Q: The target is thiosulfate sulfurtransferase PspE from Acholeplasma: MFQKITTSELEKLMQLGNIKIIDVREKDEVDSGHIEGIIHIPLGELTSHLNKLKKNQVYYIICRTGNRSHIAAEILTELGYKVVNILGGMSCYNGELA

The starting nanobody, numbered sequentially like the target, is: QVQLVESGGGLVQAGGTLKLSCAASGSSFRILRMAWYRQAPGKQRELVASILLGGYITYADSVKGRFTISKDNAENTLYLRMNSLKPEDTAVYYCKADVRRGNELALYWGQGTQVTVSS

All structures and outcomes here are a model's predictions, plausible but untested by experiment.

What does Y56L/R100K/L105F do to the binder?

A: It scores far below the starting design, which remains the template. Originally, Y56 in CDR2 rests against target L43, R68 and I71. In CDR3, R100 forms a salt bridge and a backbone hydrogen bond with target E78, while L105 meets target T47, L50 and L79. The variant has no reliable placement, and no single substitution can be blamed.

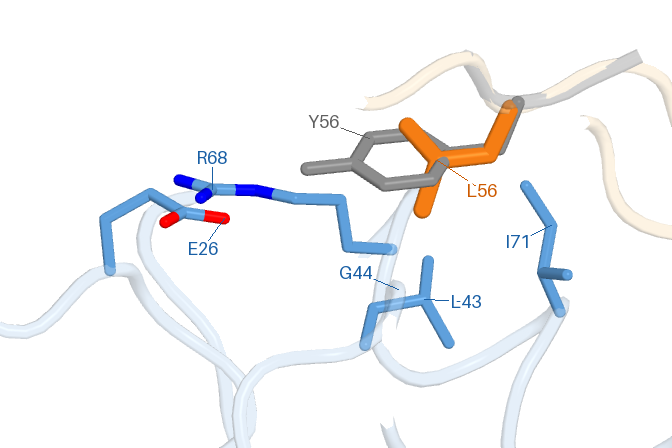
Y56L on the template's pose near target L43, R68 and I71, with the old side chain gray, the new orange and the target blue. In every panel, a dashed line is a polar contact in that particular model; the discussion ignores those that don't recur across predictions.

Q: What about Y56K/R100K/N103F?

A: The predicted effect is strongly negative. Besides changing Y56 and R100 again, it replaces N103 in CDR3, which touches target L79 and hydrogen-bonds through its backbone to target K55. The model cannot settle on a complex. Lysine near target R68 might be repelled, but that substitution is not isolated.

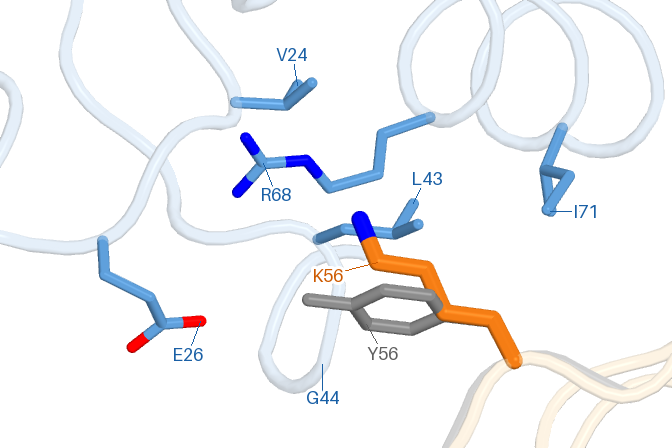
Y56K laid onto the template's pose, near target E26, L43 and R68.

Q: And R30K alone, in CDR1?

A: This variant is more likely to bind, by the model, and becomes the template. Lysine keeps arginine's packing and salt bridge with target E78. Elsewhere, binder L32 and R100 gain packing against E78, and binder L53 reaches target I75. The smaller cation may preserve the charge pair while letting its neighbours sit closer.

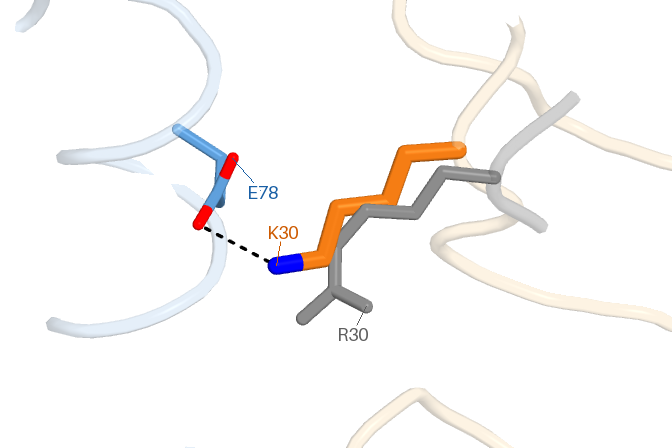
R30K beside target E78.

Q: How does N103Y compare with that template?

A: It scores about level and is not kept. The backbone hydrogen bond to target K55 survives, and the ring adds contact with target L79 and G80. Binder L53 loses target I75, however, so gain and loss may cancel.

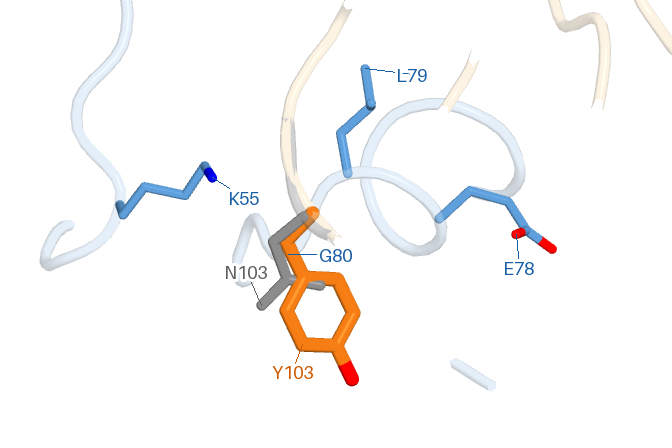
N103Y with target K55, L79 and G80.

Q: What happens with T58L in CDR2?

A: It scores far below the template. Threonine and leucine both only graze target G44, so the contacts do not explain the drop.

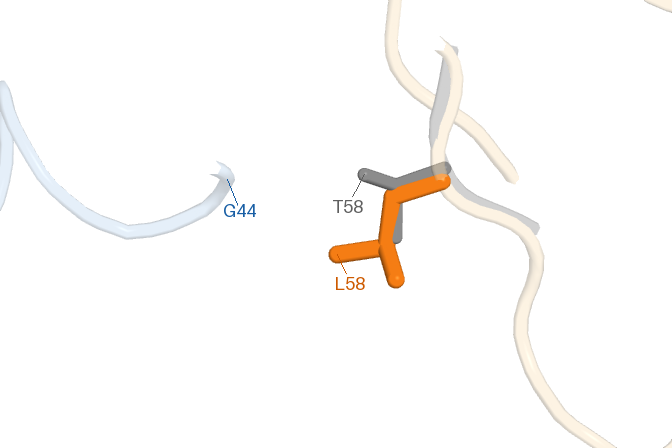
T58L near target G44.

Q: How does R33Y/L52Y/N103D fare?

A: By the model, it is much less likely to bind. In CDR1, R33 brushes target G44 and T47, whereas tyrosine finds no lasting partner. In CDR2, Y52 keeps leucine's contact with target L43 but trades I75 for I71, while binder D103 retains the backbone bond to target K55. Binder L53 and Y56 pick up target E74 and I71 respectively, suggesting that CDR2 shifts along the target helix, though the cause of the drop stays unresolved.

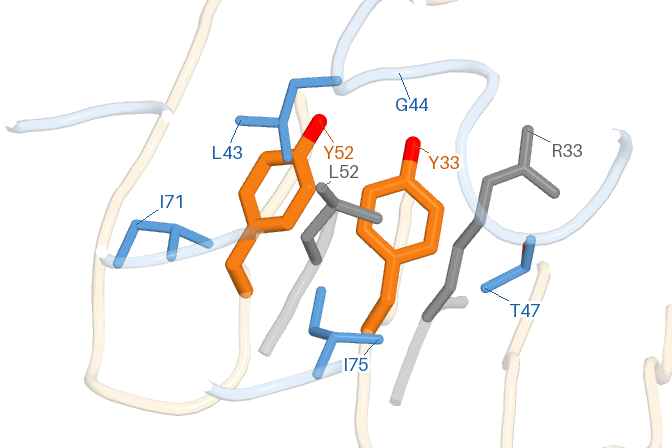
L52Y and R33Y among target L43, G44, T47, I71 and I75.

Q: What does L52Q do by itself?

A: Its predicted effect is negative. Glutamine still lies against target L43 and I75 and even adds a hydrogen bond to the L43 backbone. Burying a polar amide between hydrophobic side chains probably costs more than that bond returns.

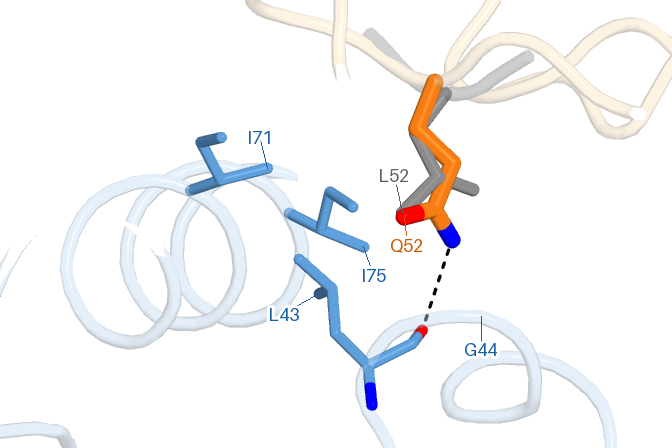
L52Q with target L43 and I75.

Q: And L107V, in CDR3?

A: The predicted effect is neutral, and the template keeps leucine. Neither side chain holds a contact with the target, which fits the lack of change.

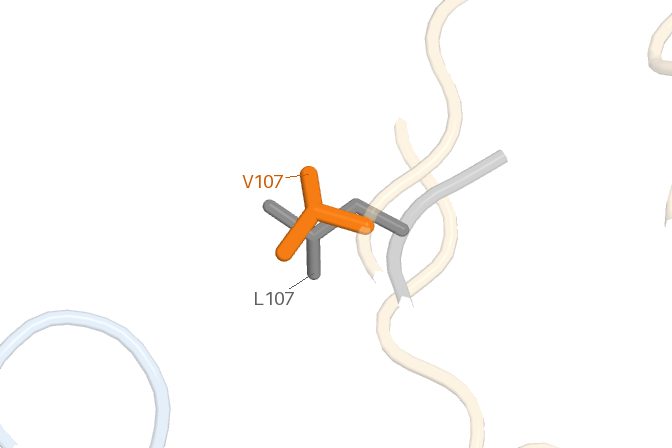
L107V, with no target residue close enough to draw.

Q: What comes of R33M/R101E/L105V?

A: It scores far below the template, with no dependable binding geometry. Binder R33 has only glancing contacts beforehand and R101 none that persist, while L105 nestles against target T47, L50 and L79. Valine may be too short for that patch, but the other substitutions remove two positive charges and add a negative one, which could also matter.

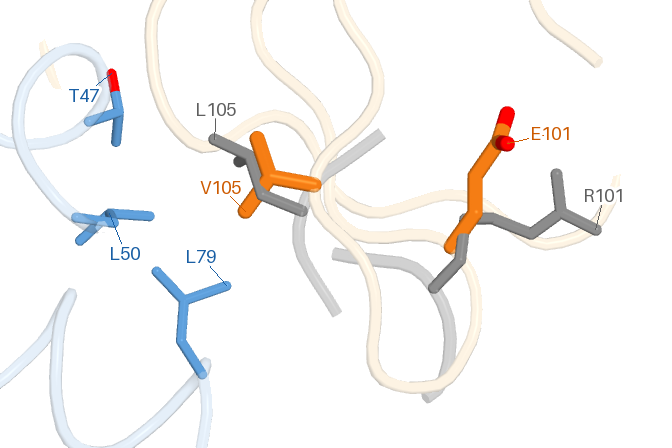
L105V and R101E with target T47, L50 and L79.

Q: How about L53F in CDR2?

A: The model makes it less likely to bind. Leucine leans on target I75, whereas phenylalanine makes no stable contact. The rigid ring presumably fits poorly there, so a larger hydrophobic side chain ends up covering less of the target.

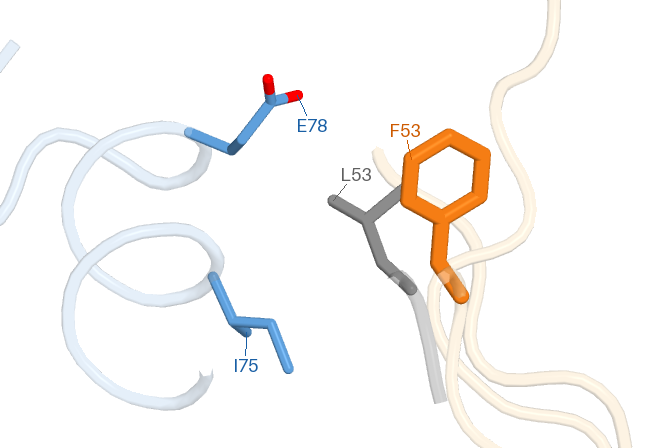
L53F near target I75 and E78.

Q: And L32V in CDR1?

A: The predicted effect is large and negative. Leucine lies against target E78 and L79, and with valine the binder can no longer be placed with confidence. Valine is shorter and branches nearer the backbone, so reach or shape probably matters here beyond hydrophobicity.

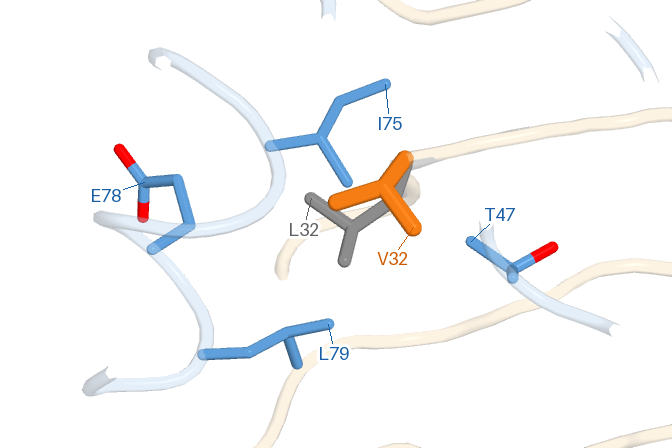
L32V laid onto the template's pose, near target I75, E78 and L79.

Q: What does R100L do?

A: It scores far below the template. Arginine contacts target E78 and L79 and pairs its charge with E78. Leucine offers a nonpolar surface but cannot form the salt bridge, a plausible reason why no convincing complex emerges.

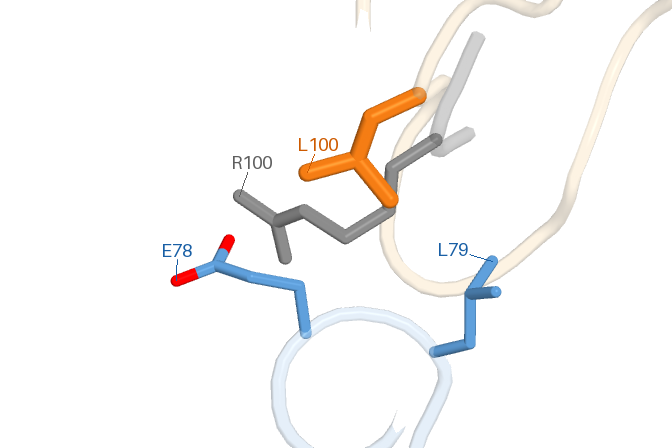
R100L beside target E78 and L79.

Q: And R100Y at the same position?

A: This too is much less likely to bind, by the model, and its placement is uncertain. Tyrosine is large and can hydrogen-bond, but it is uncharged. Together, these single substitutions suggest that arginine's pairing with target E78 anchors the interface.

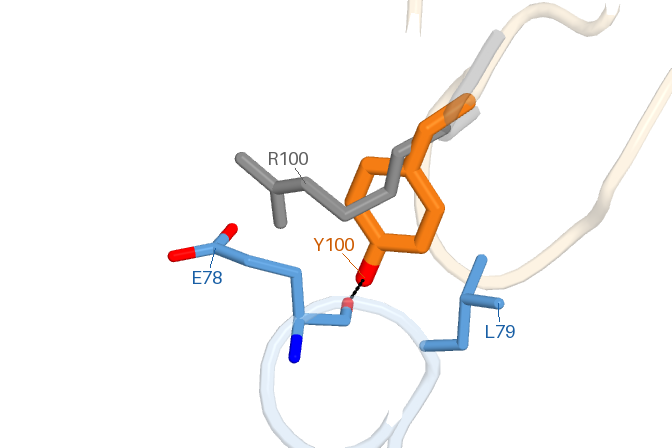
R100Y beside target E78 and L79.

Q: What is predicted for L32I/R33P/L52M?

A: A strongly negative effect. The template's L32 meets target E78 and L79, its R33 skims target G44 and T47, and its L52 meets target L43 and I75. The variant gives no trustworthy pose for comparison. Proline could distort the backbone, or either leucine replacement could spoil the fit.

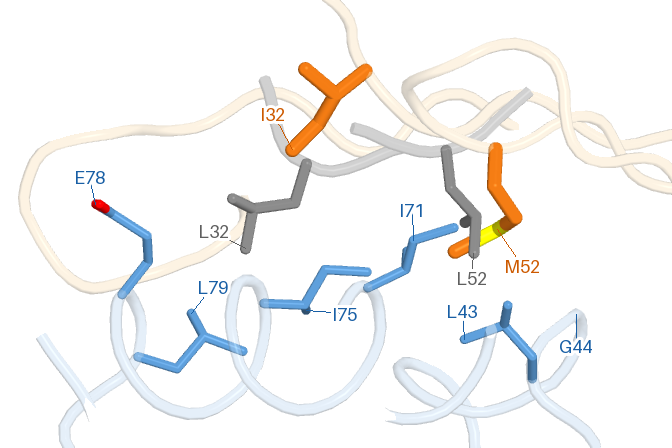
L52M and L32I with target L43, I75, E78 and L79.

Q: How does E104V in CDR3 fare?

A: It scores about the same as the template and is not carried forward. Both glutamate and valine merely brush target L79, so in this template there seems to be little to lose or gain.

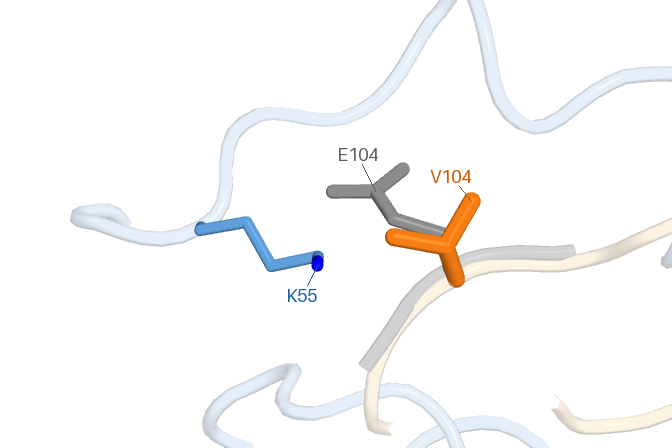
E104V near target K55.

Q: What about R33K?

A: It scores above the template and replaces it, so R30K/R33K goes forward. Where arginine only skims target G44 and T47, lysine hydrogen-bonds to the G44 backbone. Arginine makes such a bond in the starting design, so lysine restores it, perhaps because its shorter side chain better suits the pose adopted after R30K.

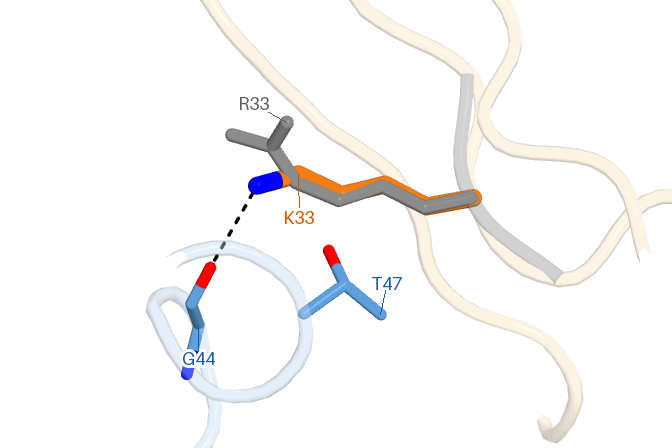
R33K with target G44 and T47.

Q: What does L52F/G102R/N103S do on that background?

A: The predicted effect is heavily negative. Like tyrosine earlier, F52 keeps target L43 but exchanges I75 for I71. Binder position 102 loses its faint contact with target E78, and S103 lacks the backbone bond to target K55. Binder L32 gains target I75 and binder Y56 gains target I71, but L53 lets go of I75 and E104 loses the salt bridge to K55 that it makes in this template. A ring at 52 may displace the binder, although neither aromatic substitution appears alone.

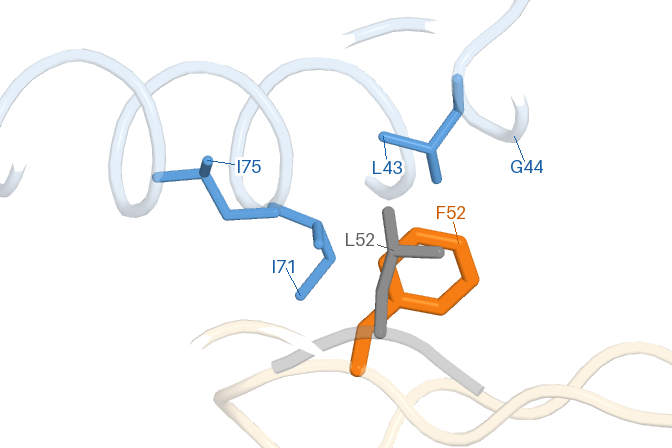
L52F among target L43, I71 and I75.

Q: And G54L/Y56Q/N103I?

A: By the model, it is far less likely to bind, and no clear pose results. In the template, G54 in CDR2 lies just within reach of target I71, Y56 rests on target L43 and R68, and N103 bonds to target K55. Crowding at the glycine or losing the aromatic surface could contribute, but the effects cannot be separated.

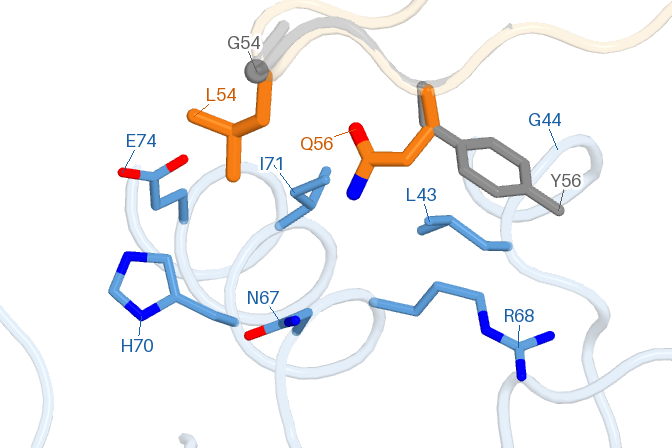
Y56Q and G54L laid onto the template's pose, near target L43, R68 and I71.

Q: How does S28N/R101I/N103Y compare?

A: The predicted effect is positive, and it becomes the template. Binder positions 28 in CDR1 and 101 in CDR3 have no persistent target contact before or after. Y103 keeps the backbone bond to target K55 and adds packing against target L79 and G80. Yet N103Y alone is neutral on the earlier template, so the gain may depend on its companions or on K33.

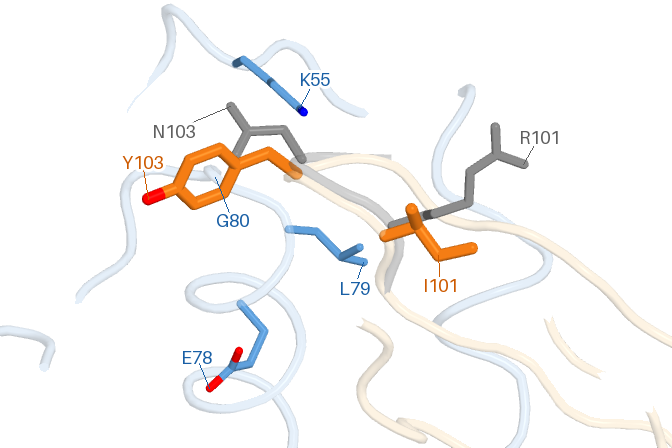
N103Y and R101I with target K55, E78, L79 and G80.

Q: Which design is best overall?

A: S28N/R30K/R33K/R101I/N103Y scores far above the start and has a confidently predicted interface. Its sequence is: QVQLVESGGGLVQAGGTLKLSCAASGSNFKILKMAWYRQAPGKQRELVASILLGGYITYADSVKGRFTISKDNAENTLYLRMNSLKPEDTAVYYCKADVRIGYELALYWGQGTQVTVSS

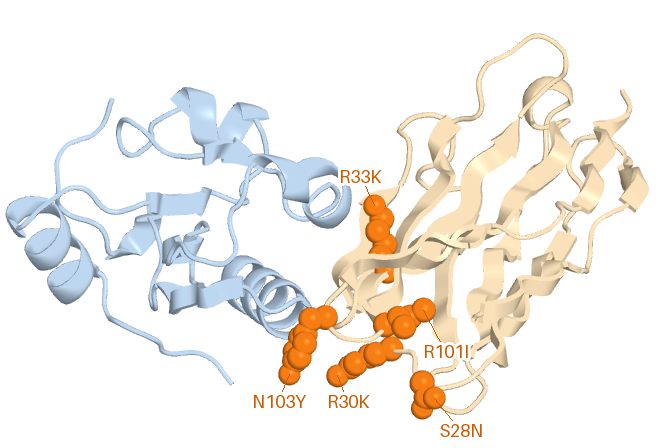
The final complex, with the target pale blue, the binder pale orange and the substituted side chains as orange spheres.

Q: What does this target want from a binder?

A: The predictions favor positive charge around target E78, supplied by lysine at binder position 30 and arginine at 100, plus lysine at 33 to reach the backbone of target G44. They favor leucines for the nonpolar contacts: binder L32 against target E78 and L79, L52 against target L43 and I75, L53 against target I75, and L105 against target T47 and L50.

Around these, the best design sets Y56 against target L43 and R68 and hydrogen-bonds D98 to target T47. It holds target K55 through the backbone of Y103 and a salt bridge from E104. The separate value of these contacts, and of L105, is less certain.

The predictions argue against an uncharged residue at binder position 100, valine at 32, glutamine at 52, phenylalanine at 53 and leucine at 58. Aromatic rings at 52 and replacements of Y56 or L105 also look unfavorable, though that evidence comes only from combined substitutions.